# Redesigning nanobody loops against a GyrI-like domain-containing protein

The target is a GyrI-like domain-containing protein from Miniimonas, and the binder is a nanobody; both are numbered sequentially along the chains shown.

Target sequence: MPETVPSHDPPRTAAQRGRPMTLEIPEEPRRTVAWVTLEEVPTAVVRYEGATMATVGQAFDGAFPAVMQALEQAGLTFDVPALAVYHGDPQATFDLEVGCTLREPLPEEVTVGELVVRPSHLAAGEYATLSHLGSYDGLGASWQTLVEDVRGGGAETEPRWLEVYVSDPTSTAPEDLRTDLFVQVVVTDTV

Starting nanobody sequence: QVQLQESGGGLVQAGGSLRLSCAASGTTLEFRLVGWYRQAPGKEREFVATIFFLGITDYADSVKGRFTISRDNAKNTVYLQMNSLKPEDTAVYYCAVSDNYRSTKEEDFAYWGQGTQVTVSS

Predicted structure:
């Protein structure tokens, strides 16, 4: 059982638990597709079930402040900048989670105004990743590069995608933004 | 360069159905925001529906529940299934592709097809 959830305590190091429980974002962007193995990582998120393009802007503008408030109330800190996790049916609606990773799980839901910040996680597994450098207008091209690289290597993707907003768009010019993209890949037996 | 070709328009009785297609060359629609817009005679062009990477969709209120946007990645084609058609759905329907990942504003759509006429008779 972790120690009490103190306000403002520094996060515990990976050595303290023997296994990392965080998503590492390297200082240098990944300019070519890389494969990484992730452990299960706890998150705190606002979830938008059955999301549409009409709700994505609301998620971007509203969820992160709510998550930050909930973490402060719970006495937790976070490891990485804001992120979005897309879980979806590419032919229909999808579920969107917006929030951040944690070193220790959020113990319970926290209501912030009309939003509910809930404990969640990034699934353990194999991921392909690529850094997108530039404005958000170009994200589609970077997603294409990432997914086509995975397919070109003979692998398939799961319908689970992450955008990690390494640069803060409120203080960074669009051409200087960095967004790291992750897609979970299907690990299959190779004969 | 990017080219979009709509098809599937025509004359249909009220209450009927049509399926519009938008085939693309010069771009892969799977990773783009693709939209349908329509323009009736004497009116401004208006938003109908969008589809984006991951299956994210959006619809104008006037068509929700009657129209369905979908994508066939193998054919690089986006569809608009139009059911329960009404005379007010009569318009030229345009397929469009946006460079702006998160905007459905008409001004952010850089590439447009020639349009296909849909006429719904009463």
């Amino acid at each position: 059982m972790p120690e009490t959830v103190p306000s403002h305590d520094p996060p515990r190091t990976a050595a303290q638990r023997g296994r990392p429980m965080t998503l590492e974002i390297p200082e240098e962007p990944r300019r070519t597709v890389a494969w990484v193995t992730l452990e299960e990582v706890p998150t705190a998120v606002v979830r938008y079930e059955g999301a549409t393009m009409a709700t994505v802007g609301q998620a971007f503008d509203g969820a992160f402040p709510a998550v930050m408030q909930a973490l402060e109330q719970a006495g937790l800190t976070f490891d990485v900048p804001a992120l979005a996790v897309y879980h979806g049916d590419p032919q229909a609606t999808f579920d969107l989670e917006v929030g951040c990773t944690l070193r220790e799980p959020l113990p319970e839901e926290v209501t912030v105004g009309e939003l509910v910040v809930r404990p969640s996680h990034l699934a353990a597994g194999e991921y392909a990743t690529l850094s997108h450098l530039g404005s958000y207008d170009g994200l589609g091209a970077s997603w294409q590069t990432l997914v086509e690289d995975v397919r070109g290597g003979g692998a398939e993707t799961e319908p689970r995608w992450l955008e990690v907003y390494v640069s803060d768009p409120t203080s960074t010019a669009p051409e200087d933004l960095r967004t790291d993209l992750f897609v979970q890949v299907v690990v299959t037996d190779t004969v | 360069q990017v080219q979009l070709q709509e098809s599937g328009g025509g004359l249909v009785q009220a209450g009927g159905s049509l399926r519009l297609s938008c085939a693309a060359s010069g771009t892969t629609l799977e990773f783009r925001l693709v939209g349908w817009y329509r323009q009736a005679p004497g009116k401004e062009r208006e938003f109908v529906a969008t589809i984006f990477f991951l299956g994210i969709t959006d619809y104008a209120d006037s068509v929700k529940g009657r129209f369905t946007i979908s994508r066939d990645n193998a054919k690089n084609t986006v569809y608009l299934q139009m059911n329960s058609l009404k005379p007010e759905d009569t318009a030229v329907y345009y397929c469009a592709v946006s460079d702006n990942y998160r905007s459905t504003k008409e001004e952010d759509f850089a590439y447009w097809g020639q349009g296909t006429q849909v006429t719904v008779s009463s």

Every structure and every verdict on binding below was computed, and no measured affinity stands behind any of them.

## The second and third loops: positions 51, 54 and 102

The first step made two replacements in the starting nanobody, the first parent sequence: isoleucine 51 to leucine in the second loop and arginine 102 to glutamate in the third. Together they were computed to be strongly unfavorable, so neither was kept. Ile51 had no lasting contact with the target. Arg102 had packed against the target's Phe60 and Tyr165, hydrogen-bonded to Tyr165 and formed a salt bridge with Glu163. The variant's placement was too uncertain to read new contacts. A likely reason is charge, since glutamate cannot form a salt bridge with the target's own glutamate, but the pair was never separated.

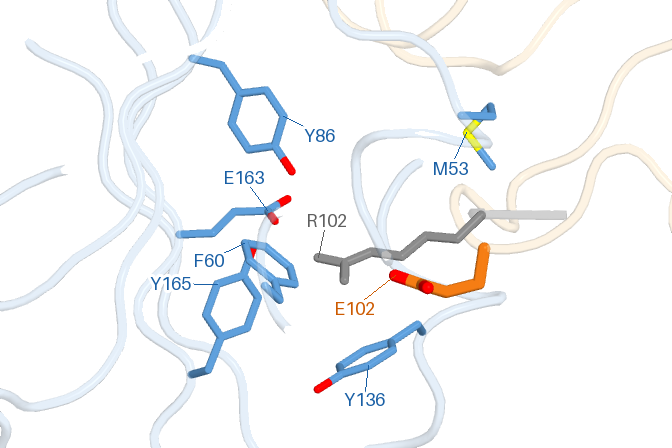
Arginine 102 to glutamate, with the target's Glu163, Tyr165 and Phe60 nearby; the old side chain is gray, the new one orange and the target's residues blue. These views use one predicted model apiece and draw its polar contacts as dashes; some don't hold up in repeat predictions, and the text doesn't count them.

The next step made one replacement in the second loop, leucine 54 to proline. It was computed to be favorable, and proline 54 entered the parent sequence. Leu54 had packed against the target's Tyr86 and Trp161, and Pro54 touched the same two residues. Both side chains are nonpolar, which fits the retained packing, but the contacts do not explain the gain.

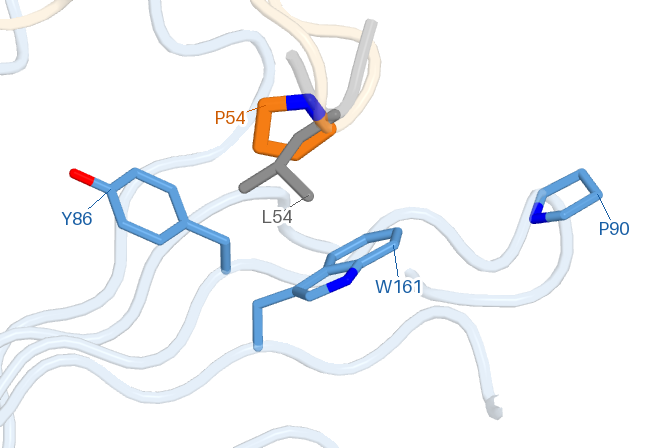
Leucine 54 to proline, shown with the target's Tyr86, Pro90 and Trp161.

## The first loop beside the second: positions 31, 33, 52 and 56

Two first-loop replacements followed: phenylalanine 31 to aspartate and leucine 33 to isoleucine. The combination was computed to be strongly unfavorable, and the parent sequence stood. Phe31 had packed against the target's Trp143, Gln144 and Val147, while Leu33 had rested on Met53. No dependable placement emerged for the variant, so its contacts are unknown. Aspartate's charge probably suits the largely nonpolar surface of Trp143 and Val147 poorly, though the share due to isoleucine 33 cannot be told.

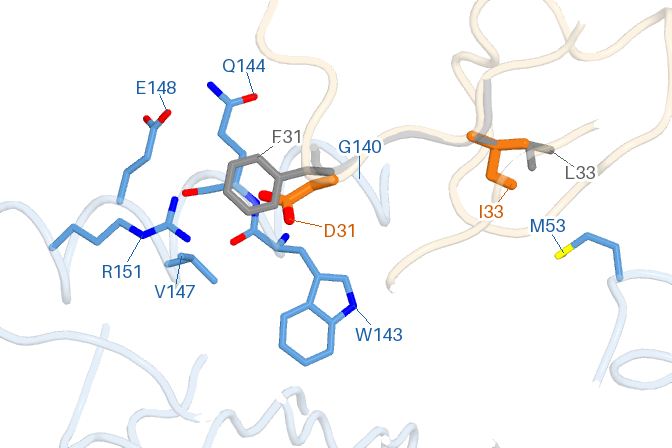
Phenylalanine 31 to aspartate and leucine 33 to isoleucine, laid onto the earlier design's pose, with the target's Trp143, Val147 and Met53 among the residues drawn.

The second loop then received phenylalanine 52 to valine and isoleucine 56 to leucine. This pair was computed to be favorable, and both replacements were carried forward. Position 52 kept its packing on the target's Met53 but gave up Tyr86. Position 56, which had touched only Tyr86, now reached Ala51 and Phe94 as well. Elsewhere, the binder's Phe53 gained Val147, Pro54 gained Phe94, and the backbone of Tyr101 gained a hydrogen bond with the backbone of Asp137. Against that, Arg32 lost a hydrogen bond to Gln144, Tyr101 lost one to Trp143, and Asp58 lost its packing on Thr52. The broader nonpolar contact of leucine 56 may have helped, but the two replacements were not tested apart.

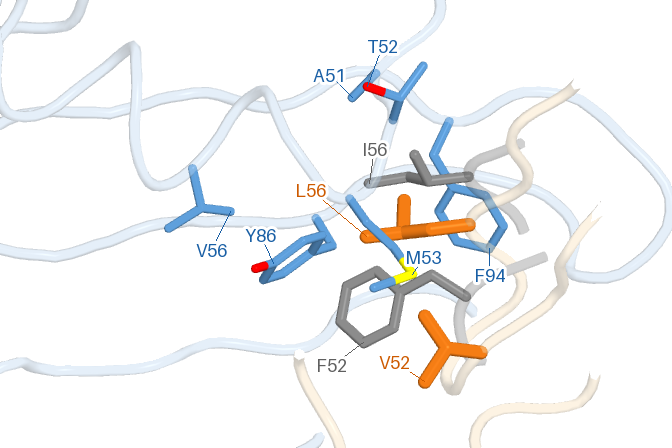
Phenylalanine 52 to valine and isoleucine 56 to leucine, beside the target's Met53, Tyr86, Phe94 and Ala51.

Back in the first loop, the next step changed phenylalanine 31 to tryptophan. It was computed to be unfavorable, and phenylalanine stayed. Trp31 still packed against the target's Trp143, Gln144 and Val147, and it exchanged packing on Glu148 for a hydrogen bond to that residue. The neighboring Phe53 lost its contact with Val147. The larger side chain may have crowded this site, at a cost the new hydrogen bond did not repay.

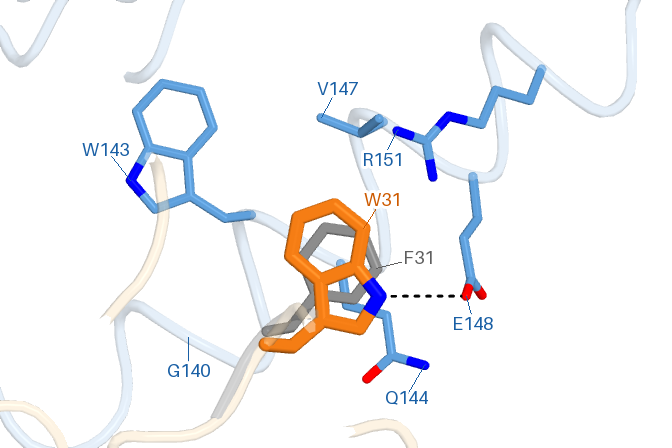
Phenylalanine 31 to tryptophan, with the target's Trp143, Gln144, Val147 and Glu148 among those drawn.

Valine 52 to lysine was the next replacement. The result was computed to be unfavorable, leaving valine in the parent sequence. Lys52 still packed on the target's Met53, yet two contacts vanished elsewhere: Leu56 no longer touched Phe94, and Arg102 lost its salt bridge with Glu163. Lysine's charge probably gains little beside a nonpolar methionine.

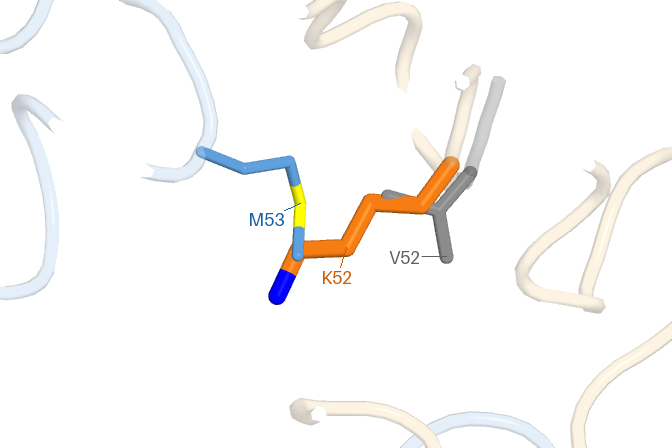
Valine 52 to lysine, beside the target's Met53.

The following step replaced leucine 33 with phenylalanine. Tested alone, it was computed to be strongly unfavorable and was dropped. Leu33 had only grazed the target's Met53, whereas Phe33 packed firmly against it. More contact therefore did not mean a better prediction here; the extra bulk may have been poorly tolerated.

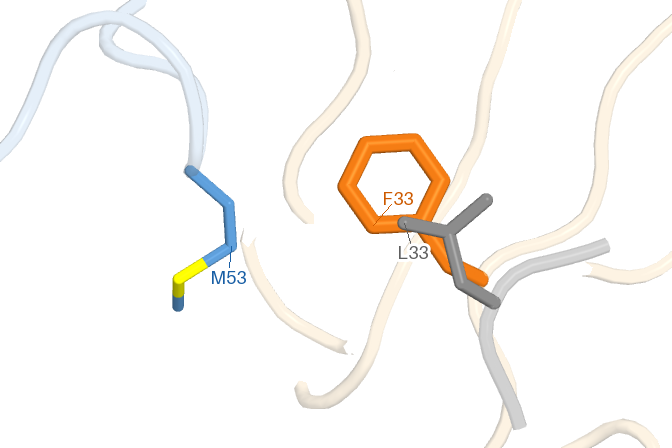
Leucine 33 to phenylalanine, next to the target's Met53.

## The aromatic side chains and the third loop: positions 31, 53, 54 and 99 to 101

Two tyrosines were introduced together, phenylalanine 31 to tyrosine and phenylalanine 53 to tyrosine. The double replacement was computed to be strongly unfavorable, so both phenylalanines remained. Phe31 had packed against the target's Trp143, Gln144, Val147 and Glu148, and Phe53 against Trp143, Val147 and Trp161. The variant had no reliable placement. Its added hydroxyl groups may have been costly beside nonpolar side chains, but this step does not show which tyrosine mattered more.

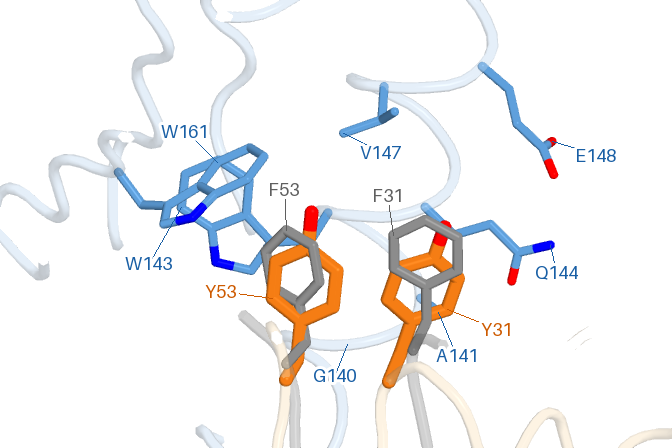
Phenylalanines 31 and 53 to tyrosine, with the target's Trp143, Val147 and Trp161 among the residues drawn.

Next came phenylalanine 53 to leucine and tyrosine 101 to methionine. They were computed to be strongly unfavorable as a pair, and the parent sequence was unchanged. Leu53 kept the target's Trp143 and Trp161, lost Val147 and picked up Met53. Tyr101 had packed on Asp137, Leu139 and Gly140, with a backbone-to-backbone hydrogen bond to Asp137. Met101 instead packed on Met53, Leu139, Gly140 and Trp143, and its backbone bonded to that of the target's Ala54. The whole binder shifted: Asp58 gained Thr52 and Arg102 gained Val56, while Phe31 lost Glu148 and both Pro54 and Leu56 lost Phe94. Losing two aromatic rings is a plausible cause, with the blame undivided.

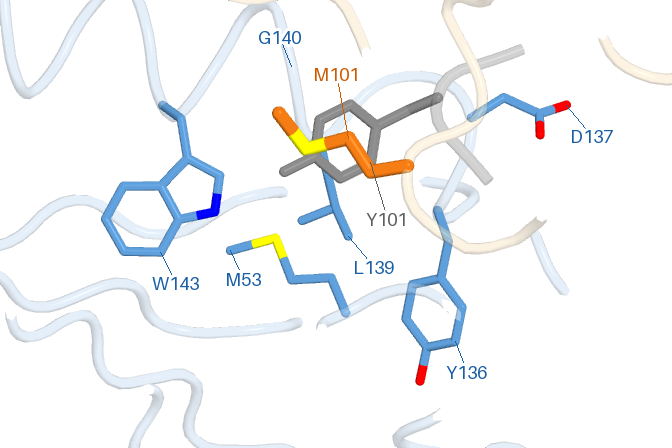
Tyrosine 101 to methionine, with the target's Asp137, Leu139, Gly140, Trp143 and Met53 among those drawn.

Four replacements were then combined: phenylalanine 53 to tyrosine, proline 54 to glutamate, aspartate 99 to glutamate and asparagine 100 to leucine. The set was computed to be strongly unfavorable, and none was kept. Phe53 had packed on the target's Trp143, Val147 and Trp161, and Pro54 on Phe94 and Trp161. Asp99 had made only faint contact with Asp137, while Asn100 had packed on that residue and hydrogen-bonded to it. The new contacts could not be placed with confidence. Glutamate 54 would bring charge to an aromatic surface, a possible contributor among four.

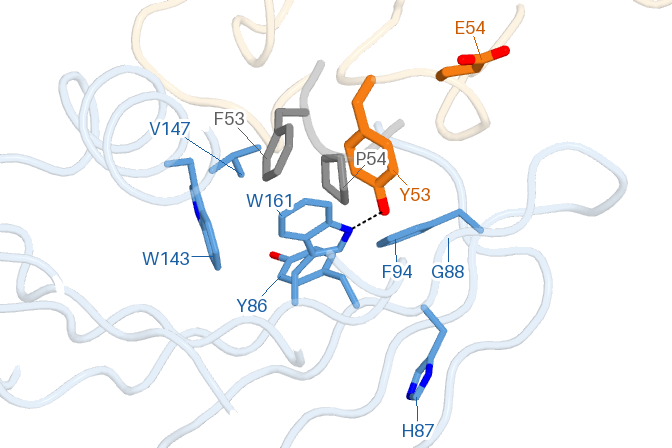
Phenylalanine 53 to tyrosine and proline 54 to glutamate, with the target's Trp143, Trp161 and Phe94 among the residues drawn.

A single replacement came next, phenylalanine 31 to isoleucine. It was computed to be strongly unfavorable, and phenylalanine was retained. The original ring had packed against the target's Trp143, Gln144, Val147 and Glu148; where isoleucine would settle remained unclear. Isoleucine is nonpolar but not aromatic, which suggests that greasiness alone does not satisfy this site.

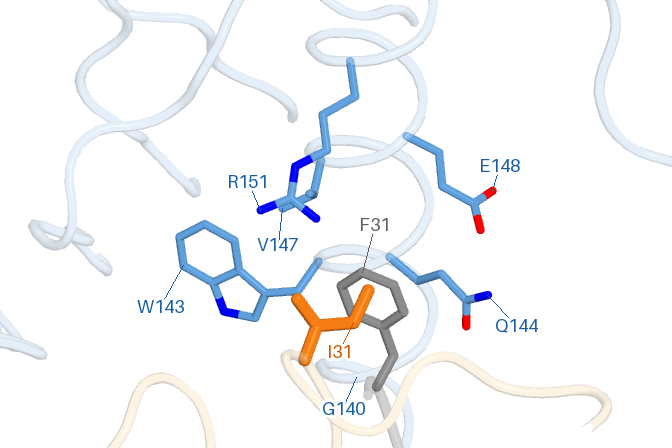
Phenylalanine 31 to isoleucine, with the target's Trp143, Gln144, Val147 and Glu148 among those drawn.

## Across all three loops: positions 28 to 104

Another four-part step joined leucine 33 to proline, aspartate 99 to glutamate, asparagine 100 to lysine and threonine 104 to valine. The combination was computed to be favorable, and all four entered the parent sequence. Positions 33 and 104 gave up their faint contacts with the target's Met53, and Glu99 still only skimmed Asp137. Lys100 packed on Asp137 without the hydrogen bond asparagine had made. Elsewhere, Arg32 gained a hydrogen bond to Gln144, Tyr101 gained one to Trp143, and Pro54 gained Tyr86, while Phe31 lost Glu148 and Phe53 lost Val147. Lysine's positive charge may suit the negative Asp137, but no single replacement can claim the gain.

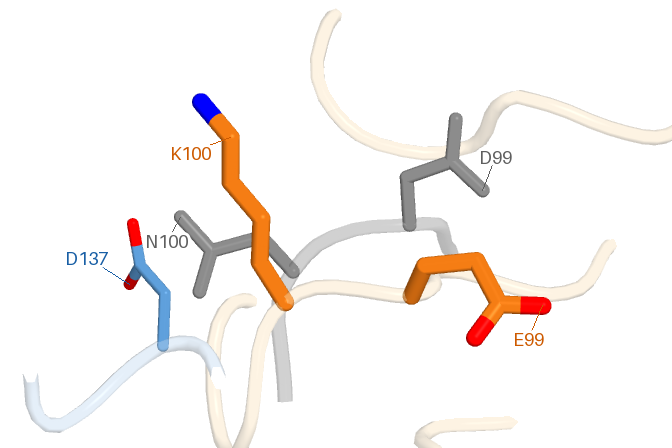
Asparagine 100 to lysine and aspartate 99 to glutamate, beside the target's Asp137.

Arginine 102 to isoleucine was tested alone. It was computed to be strongly unfavorable, so arginine stayed. In this parent sequence, Arg102 packed on the target's Met53 and Tyr86 and hydrogen-bonded to Tyr86. Ile102 packed on Tyr136 and Asp137 instead. Tyr101 gained Ala141 but lost its packing on Asp137, Lys100 also lost Asp137, and Arg32 lost its hydrogen bond to Gln144. Isoleucine's side chain cannot hydrogen-bond, which probably contributed.

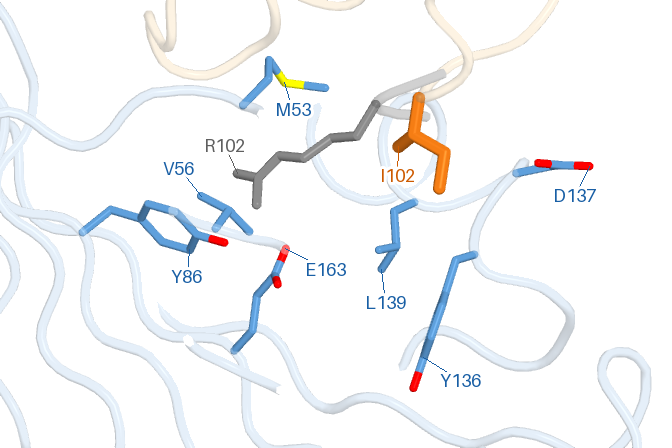
Arginine 102 to isoleucine, with the target's Tyr86, Met53, Tyr136 and Asp137 among the residues drawn.

The next step paired phenylalanine 31 to tyrosine with glycine 55 to serine. The outcome was computed to be unfavorable, and both were discarded. Tyr31 kept the target's Gly140, Trp143, Gln144 and Val147, and added packing on Glu148 and a hydrogen bond to Arg151. Gly55 had made only slight contact with Phe94, which Ser55 lost. These contacts do not account for the result.

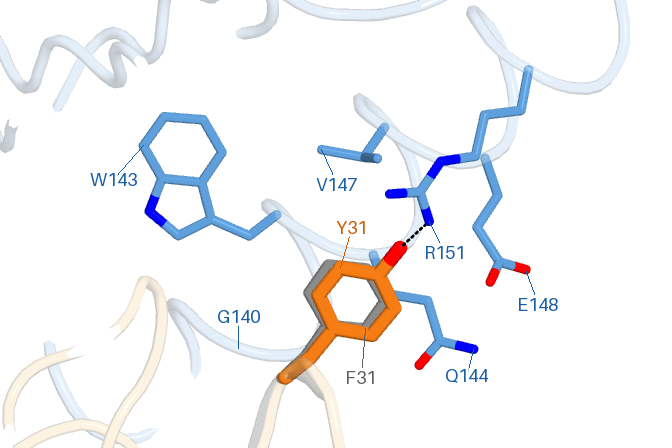
Phenylalanine 31 to tyrosine, with the target's Trp143, Val147, Glu148 and Arg151 among those drawn.

Four replacements were then made at once: threonine 28 to alanine, phenylalanine 53 to tyrosine, tyrosine 101 to tryptophan and arginine 102 to lysine. They were computed to be strongly unfavorable together, and the parent sequence stood. Thr28 had hydrogen-bonded to the target's Gln144, Phe53 had packed on Trp143 and Trp161, and Arg102 had engaged Met53 and Tyr86. Tyr101 had packed on Asp137, Leu139, Gly140, Trp143 and Glu163, with hydrogen bonds to Trp143 and Glu163 besides its backbone bond to Asp137. No trustworthy placement showed what replaced them. Alanine 28 lacks the hydroxyl needed for a side-chain hydrogen bond, one possible loss among several.

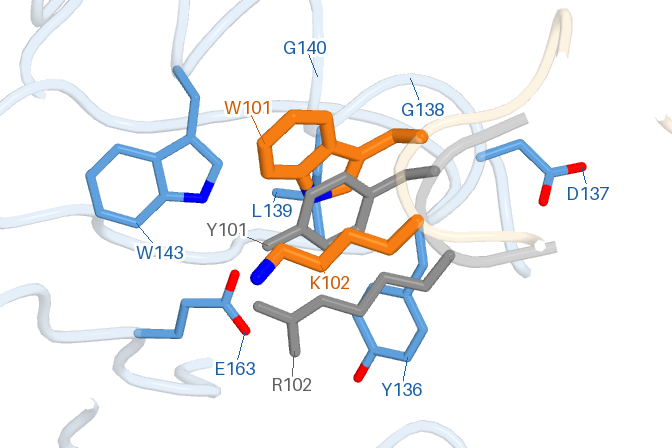
Tyrosine 101 to tryptophan and arginine 102 to lysine, laid onto the earlier design's pose, with the target's Asp137, Leu139, Trp143 and Glu163 among the residues drawn.

## The best design and what this target wants from a binder

The best design was the parent sequence left by the step that introduced proline 33, glutamate 99, lysine 100 and valine 104. It also carried valine 52, proline 54 and leucine 56, and was computed to be far more favorable than the starting nanobody.

Best nanobody sequence: QVQLQESGGGLVQAGGSLRLSCAASGTTLEFRPVGWYRQAPGKEREFVATIVFPGLTDYADSVKGRFTISRDNAKNTVYLQMNSLKPEDTAVYYCAVSEKYRSVKEEDFAYWGQGTQVTVSS

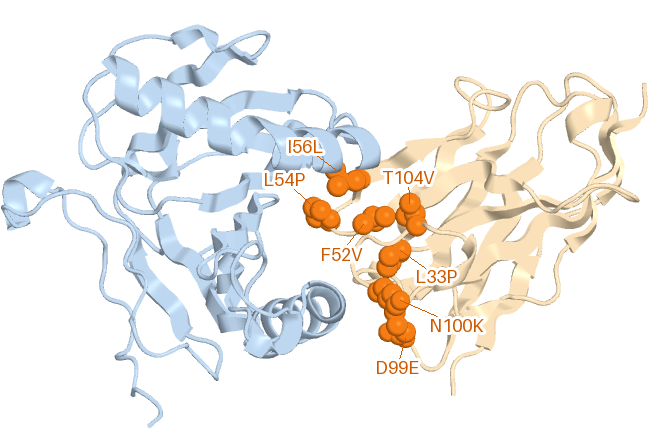
The whole complex of the best design, with the target pale blue, the binder pale orange and the side chains that differ from the start as orange spheres.

The predictions favor phenylalanine at position 31, against the target's Trp143, Gln144 and Val147. Tryptophan and isoleucine each did worse alone; aspartate and tyrosine did worse only in combinations. Phenylalanine is also the safer choice at 53, facing Trp143 and Trp161, although leucine and tyrosine were never tested there alone.

Around the target's Met53, Tyr86 and Phe94, the predictions favor compact nonpolar side chains: valine at 52, proline at 54 and leucine at 56. Lysine at 52 is best avoided, and glutamate at 54 is suspect. Position 33 should not carry phenylalanine; proline was acceptable within a favorable group.

In the third loop, Tyr101 is worth keeping for its contacts with Asp137, Leu139, Gly140, Trp143 and Glu163, though its replacements were always tested in company. Arg102 has firmer support, since isoleucine failed alone in the predictions; glutamate and lysine fared poorly only in mixed sets. Lysine 100 beside Asp137 is promising but unproven by itself. Thr28 and Arg32, both hydrogen-bonded to Gln144, and Glu30, in a salt bridge with Arg151, complete the predicted interface and are sensible to leave alone. Above all, added contacts are no guarantee of a better prediction, as phenylalanine 33 showed.